# Fitting a minibinder to a PRELI-like protein

A phenylalanine sits on a strand of the target, among helices and loops rich in leucine, isoleucine and valine. That target is a bacterial PRELI-like family protein, possibly a single domain of it, and the binder is a 69-residue helical miniprotein. All structures here are models, and the effects on binding are computed estimates that no experiment has tested.

Target sequence: MKFKANFLFDGPIDMVWEAREKRFENPDKFPELQKHEEISRREEGKKIFSKRIIELSASIPKPLQKVLSDDMMKTIDESVYDMESNVHTWTITPKAGSKLFKCTGYSKYNEYEEGGQKKTKRELELEVKVDLPLLGKMAEQVILEAYKKNLEKDNQTIAKMIKIMKEENA

Starting binder: MSKEEIKKELKKLLKILEELAKKGGEGVEEFVETFVKILAIIEKMDPKERKIYKNHLRALIYAKYSIPV

The predicted pose of the binder on its target:
Amino acid sequence: MKFKANFLFDGPIDMVWEAREKRFENPDKFPELQKHEEISRREEGKKIFSKRIIELSASIPKPLQKVLSDDMMKTIDESVYDMESNVHTWTITPKAGSKLFKCTGYSKYNEYEEGGQKKTKRELELEVKVDLPLLGKMAEQVILEAYKKNLEKDNQTIAKMIKIMKEENA
Amino acid sequence: MSKEEIKKELKKLLKILEELAKKGGEGVEEFVETFVKILAIIEKMDPKERKIYKNHLRALIYAKYSIPV
């Protein structure tokens, strides 16, 4: 099931990309962000390949954890960022429970000027695949709608970090 | 309670859980309460049917708590 969105950021592309990482260095200001560990990072020309493990257990209430193994409470994020085209692609899957949930995504970052200031538009497309037996077509839509809200909140943390970075540099 | 009545209650609880999942990070206490009720019901089902509902619950957890990058 596919989803498209646009997000606007009050800064140039390089600031947006810095903010995406710097928010994780500020846990007191972003307690909602999940811990992650970078397993590998490789730069080839203008492309950055990364693989990260994201830990969900601190975010998931204990009673819900009873249906998950420890590895099910981890997701693997594999991504490629092309600094020449400003295109970011990613795949997120559980470390265990393999084909239950898969998110694949694409973002293009476009810089523009407004009132003499550089701003960024993120054009995002993603697909969420959930391998559920037939409990109903509505279940797939509900899962996508819940994920869209998390995506919107995640992009708001980037915007918040950009404001912080601007204040620090003022 | 008959099997039919149990399945009706389960469907009702699943609809509630799905609506609560749409709230993102809001309504966590209600989501957990409904989730636990569903767990208690599915534990009494045969293993194949229980696995189907368990996987549905797992997918809702990922939808609610997994963050895209």

The binder's first two helices touch target helices, while its third helix and tail run past that phenylalanine, Phe101. Every substitution is in the binder, and each candidate is built on the current lead, initially the starting design.

## The third helix and its flanks

The first candidate is Lys23Asp/Tyr62Asp. Lys23 only grazes the target, while Tyr62 rests against target Leu56, Met72, Pro94, Leu100 and Phe101 and hydrogen-bonds to the Met72 backbone. The pair appears highly detrimental to predicted binding. Asp23 has no stable contact and Asp62 keeps only Phe101, probably a poor use of charge in an oily pocket.

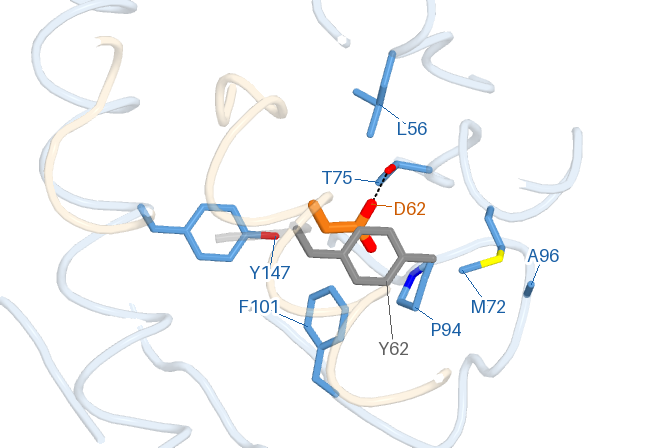
Tyr62Asp near target Met72, Pro94 and Phe101, with the old side chain gray, the new one orange and target residues blue. Each close-up shows one of several predicted models, with close polar atoms joined by dashes; the text counts only contacts that most of the models share.

Ile61Phe/Lys64Ala/Val69Ile changes residues touching the target's Ile60, Leu64 and Leu68, its Asn150, and its Trp90, respectively. It leaves the modelled hold much looser. Phe61 adds target Leu56, Ala64 keeps the backbone bond to Asn150, and Ile69 moves to Asp77 and Arg122. Several contacts with target Val67 disappear, perhaps because the ring crowds that area.

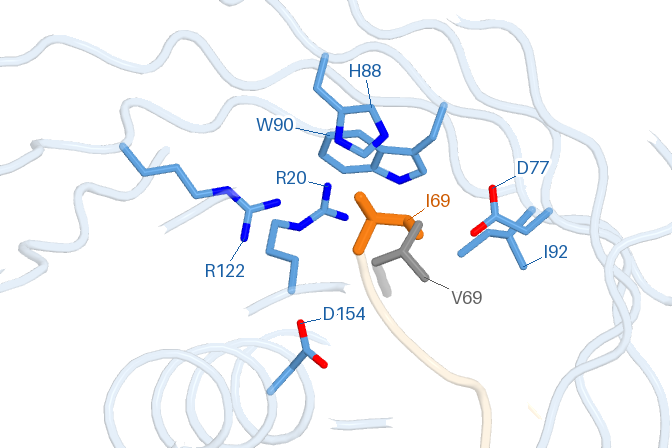
Val69Ile beside target Asp77, Trp90 and Arg122.

Next is Lys22Gln/Ile61Met/Tyr65Trp. Lys22 forms a salt bridge with target Glu145, and Ile61 and Tyr65 share target Ile60 and Leu64. Modelled in complex, this variant seems a weaker binder. Trp65 keeps the tyrosine's contacts, but the salt bridge goes and Met61 retains only target Leu68, so thinner packing may contribute.

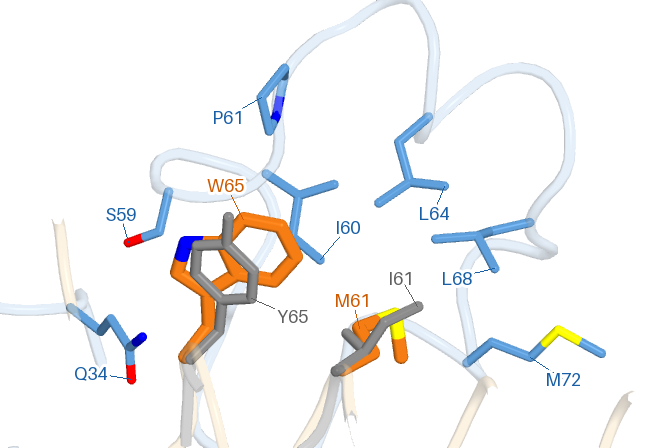
Tyr65Trp and Ile61Met near target Ile60, Pro61, Leu64 and Leu68.

In Lys22His/Ile52Met/Leu60Met, the old residues touch target Val142 and Glu145, touch Leu135, and brush Val142 and Ile143, respectively. The set is predicted to be roughly binding-neutral. His22 trades Glu145 for Ala146 and a backbone bond to Lys149, Met52 shifts to Leu134, and Met60 stays marginal. The salt bridge therefore looks dispensable.

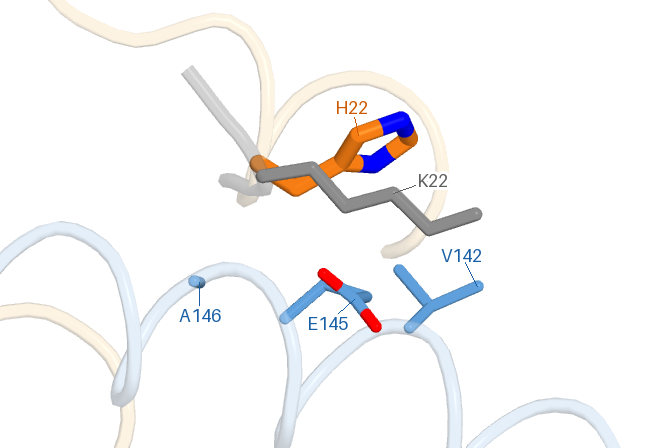
Lys22His beside target Val142, Glu145 and Ala146.

Lys23Pro/Ala59Ser/Pro68Leu replaces two residues with glancing contacts and a proline lying against target Tyr147 and Leu151. It appears very harmful to computed binding. Leu68 keeps both partners, Ser59 meets target Leu132, and Pro23 gains contacts. These changes hardly explain the drop, though moving prolines could disturb the backbone.

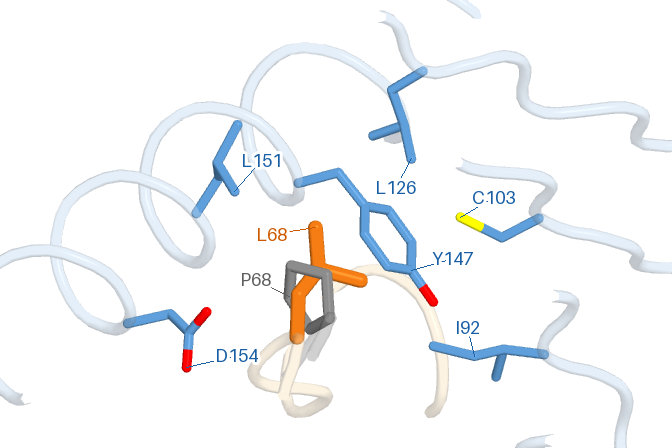
Pro68Leu near target Tyr147 and Leu151.

## Around the target's Ile143

Phe31Ile/Ala63Met/Ile67Val alters contacts with target Leu64, with Ile143 and Asn150, and with Gln34 and Asp154, respectively. The predicted grip is looser. Ile31 loses its contact, Val67 keeps both partners, and Met63 reaches a broad patch including target Phe101, Val130 and Tyr147, but no longer bonds to Asn150. More contacts need not mean a better fit.

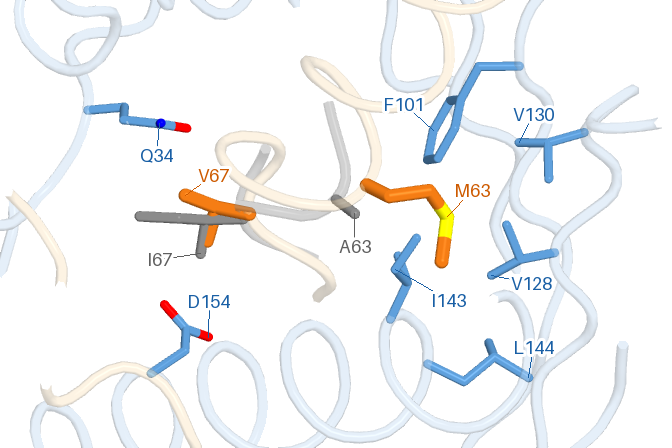
Ala63Met and Ile67Val with target Phe101, Ile143, Gln34 and Asp154.

Lys22Arg/Ala63Glu changes the binder's partners for target Glu145 and Ile143. The variant is seemingly a far weaker binder in the model. No reliable pose emerges, so new contacts cannot be read, but a glutamate among hydrophobic side chains is a plausible cause.

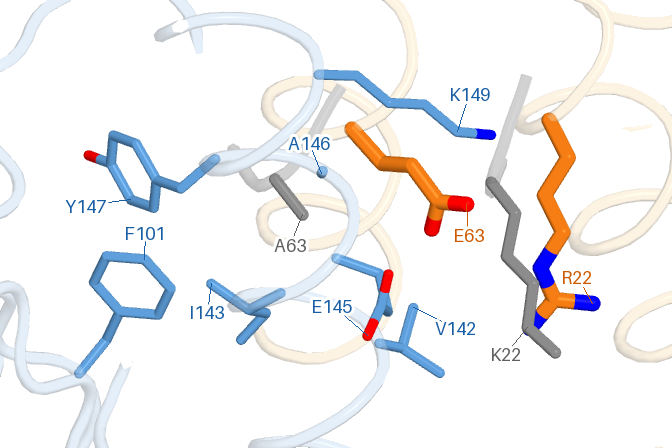
Ala63Glu and Lys22Arg near target Phe101, Ile143 and Glu145.

Tyr62Lys/Ala63Pro replaces the ring beside target Phe101 and the methyl beside Ile143. It is a large predicted loss for binding. The binder adopts another pose, with neither new residue in steady contact. Lysine probably suits the pocket poorly, and proline may disrupt the helix.

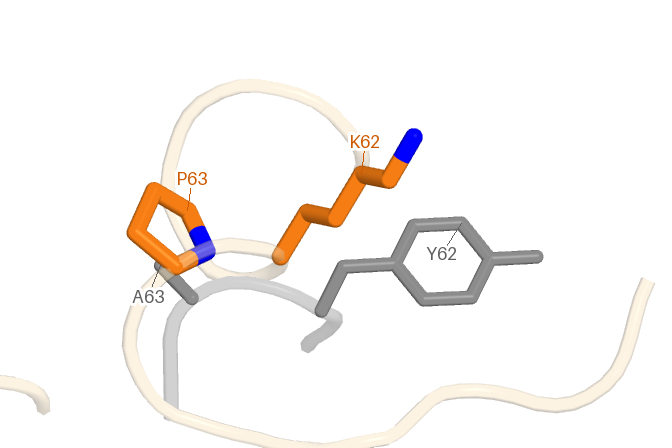
Tyr62Lys and Ala63Pro, with the old binder overlaid on the new pose and no target residue near enough to draw.

## Along the target's Leu64 and Val67

Phe31Met/Leu60Ile swaps a ring touching target Leu64 and a leucine skimming Val142 and Ile143. It appears inconsequential for modelled binding. Met31 just reaches Leu64 and Ile60 has no steady partner, suggesting some tolerance at both positions.

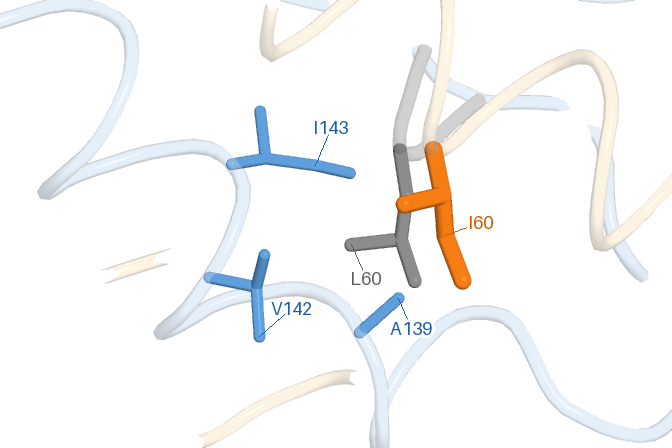
Leu60Ile near target Ala139, Val142 and Ile143.

Now comes Gly25Ala/Arg58Phe. Gly25 grazes target Lys153, while Arg58 lies along target Val67, Leu68, Met72 and Leu100 and hydrogen-bonds to the Val67 backbone. The computed hold becomes much looser. Ala25 makes no lasting contact, and Phe58 keeps only Leu68 and Met72. A ring presumably cannot replace arginine's combination of reach and hydrogen bonding.

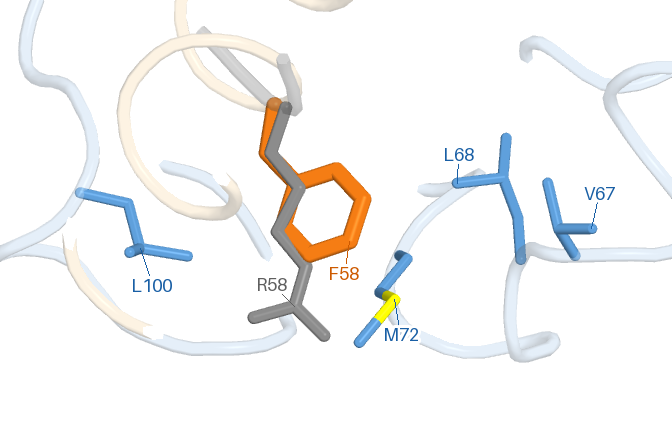
Arg58Phe with target Val67, Leu68, Met72 and Leu100.

In Phe31Lys/Val32Phe/Ala63Val, the first two old residues share target Leu64, Val32 also meets Pro61 and Pro63, and Ala63 faces Ile143. The modelled variant seems a much weaker binder. The pose shifts, Lys31 loses contact, Phe32 keeps only Leu64, and Val63 adds target Phe101 and Val130. Extra bulk may be displacing the helices.

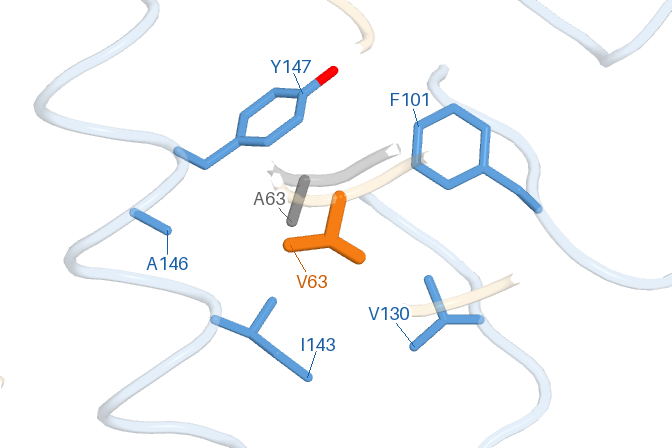
Ala63Val near target Phe101, Val130 and Ile143.

Val32Tyr/Phe35Ile changes that same valine and a ring spanning target Leu64 and Val67. It is a heavy loss for predicted binding. Tyr32 exchanges target Pro63 for Ile60, while Ile35 holds no contact. The second helix seems to fit better with the small residue at 32 and the large one at 35.

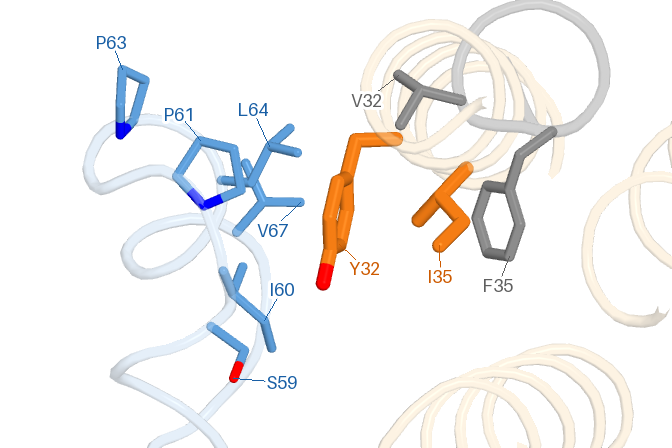
Val32Tyr and Phe35Ile along target Pro61, Leu64 and Val67.

Lys22Arg/Arg58Val revisits the salt bridge to target Glu145 and the hydrogen bond to target Val67. It appears strongly detrimental in the prediction. Arg22 still touches Val142 and Glu145, without the bridge, while Val58 retains only Leu68 and Leu100. Like phenylalanine, valine lacks a side-chain hydrogen-bond donor, which again points to Arg58.

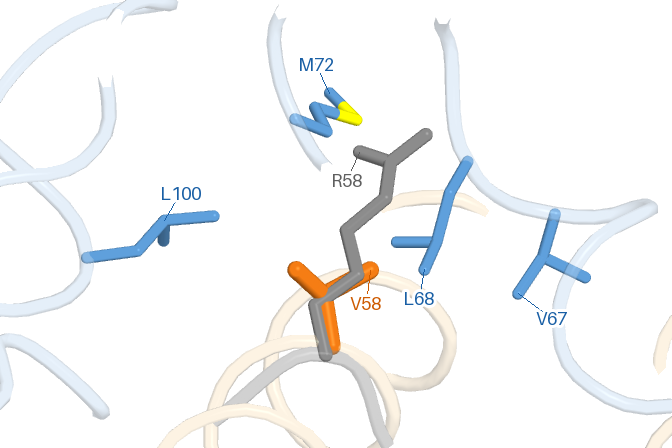
Arg58Val with target Val67, Leu68, Met72 and Leu100.

## From the target's Leu135 loop to the binder's tail

Consider His56Tyr/Tyr65Phe/Val69Ile. His56 touches target Leu135 and Ala139, Tyr65 covers Ser59, Ile60, Pro61 and Leu64, and Val69 meets Trp90. The set leaves the predicted hold tighter and becomes the current lead. Tyr56 adds target Met138, Phe65 preserves the old contacts, and Ile69 touches only lightly. Fuller coverage by Tyr56 may help, although no substitution is isolated.

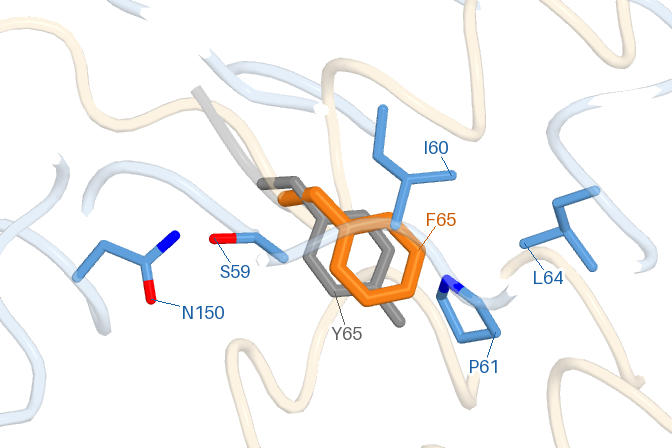
Tyr65Phe beside target Ser59, Ile60, Pro61 and Leu64.

On this lead, Ile52Leu/Asn55Gln/Tyr56Thr alters a light contact with the target's Leu135 loop, packing against Leu100 and Leu132, and the new ring's contacts. The variant is seemingly a weaker binder when modelled. Leu52 meets target Pro133 and Leu134, and Gln55 keeps only Leu100. Thr56 turns to Leu132 and the Leu134 backbone, probably too short to span Leu135, Met138 and Ala139.

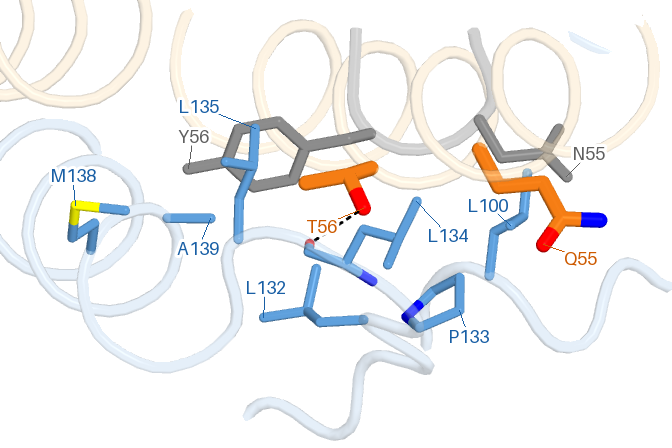
Tyr56Thr and Asn55Gln near target Leu100, Leu132, Leu134 and Leu135.

Gly24Asn/Tyr62Phe changes a glycine grazing target Asn150 and the tyrosine bonded to the Met72 backbone. It is a large computed loss. Asn24 remains peripheral, while Phe62 keeps target Pro94 and Phe101 but loses Leu56, Leu100 and the hydrogen bond. The hydroxyl may matter, though losing a flexible loop glycine could also hurt.

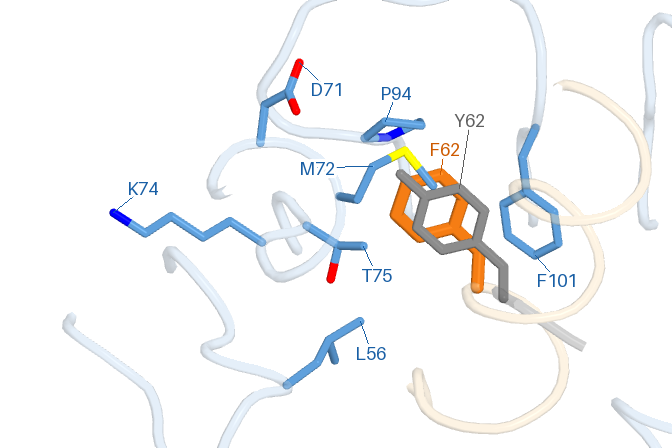
Tyr62Phe among target Leu56, Met72, Pro94 and Phe101.

Tyr56Ile/Pro68Asn replaces the ring over target Leu135, Met138 and Ala139 and the proline against Leu126, Tyr147 and Leu151. It appears detrimental to predicted binding. Ile56 reaches only Leu132 and Leu135, and Asn68 merely brushes Arg23 and Asp154. Lost hydrophobic coverage is the likely cost.

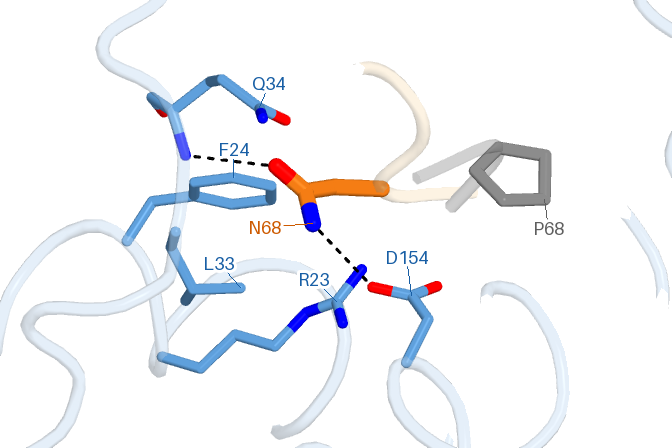
Pro68Asn near target Arg23 and Asp154, with the old binder overlaid on the new pose.

Ala59Leu/Ser66Leu enlarges two residues that barely reach the target, near Leu100 and Ile143 and near Thr75 and Phe101, respectively. The modelled hold tightens, and this becomes the current lead. Leu59 packs against target Leu100, Phe101, Val130, Leu132, Ala139 and Ile143, and Leu66 against Leu56, Thr75, Ile92 and Phe101. Together they seem to fill vacant hydrophobic space.

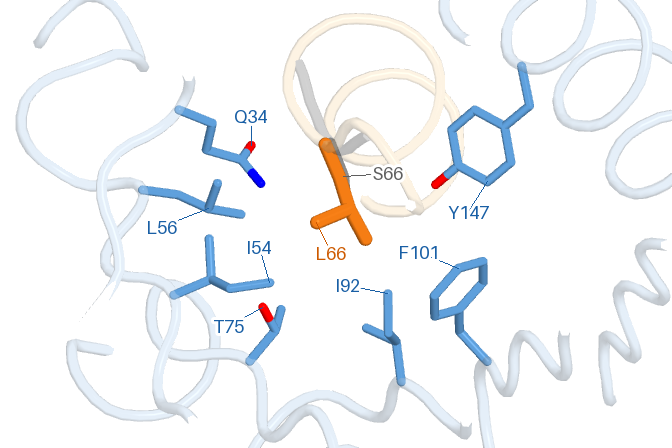
Ser66Leu among target Leu56, Thr75, Ile92 and Phe101.

In Ala21Val/Phe31Leu/Phe65Thr, the alanine skims target Val142, both rings touch Leu64, and Phe65 also covers Ile60 and Pro61. In the model this variant seems a weaker binder. Val21 packs against Val142, Leu31 loses contact, and Thr65 turns to target Leu56 and Asn150. Uncovering the Leu64 patch probably outweighs those additions.

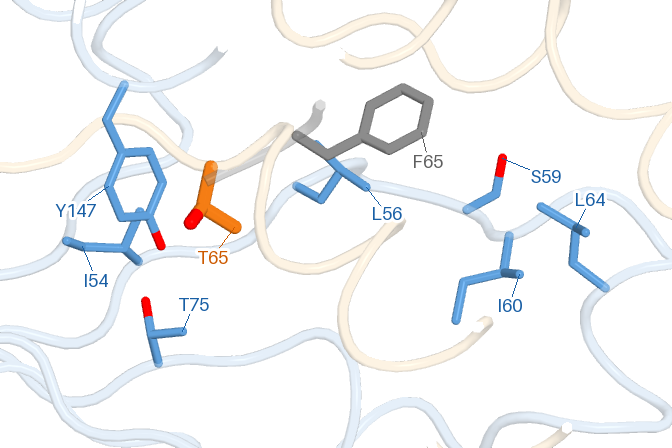
Phe65Thr near target Leu56, Ile60 and Leu64.

## The whole interface

The best design carries His56Tyr/Ala59Leu/Tyr65Phe/Ser66Leu/Val69Ile. It has a confidently modelled interface and is predicted to bind far better than the start.

Final binder: MSKEEIKKELKKLLKILEELAKKGGEGVEEFVETFVKILAIIEKMDPKERKIYKNYLRLLIYAKFLIPI

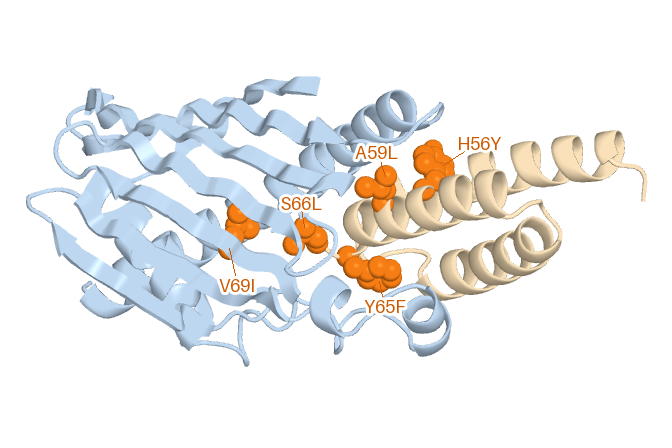
The final complex, with the target pale blue, the binder pale orange and side chains that differ from the start as orange spheres.

The predictions favor a third helix and tail that fill the hydrophobic space around target Phe101, with leucines at binder positions 59 and 66. They favor tyrosine at 56 over target Leu135 and Met138, and phenylalanine at 65 with isoleucine at 61 against target Ile60 and Leu64. Arg58 and Tyr62 each combine packing with a hydrogen bond to the target's backbone, and both look worth keeping, as do the binder's Val32, Phe35, Ala63 and Pro68.

Binder positions 22, 52 and 60 seem more forgiving. The models disfavor charge at 62 or 63, extra bulk at 32 or 63, and smaller side chains at 35, 56, 58 or 65. Because these substitutions were all tried in groups, each preference remains an inference.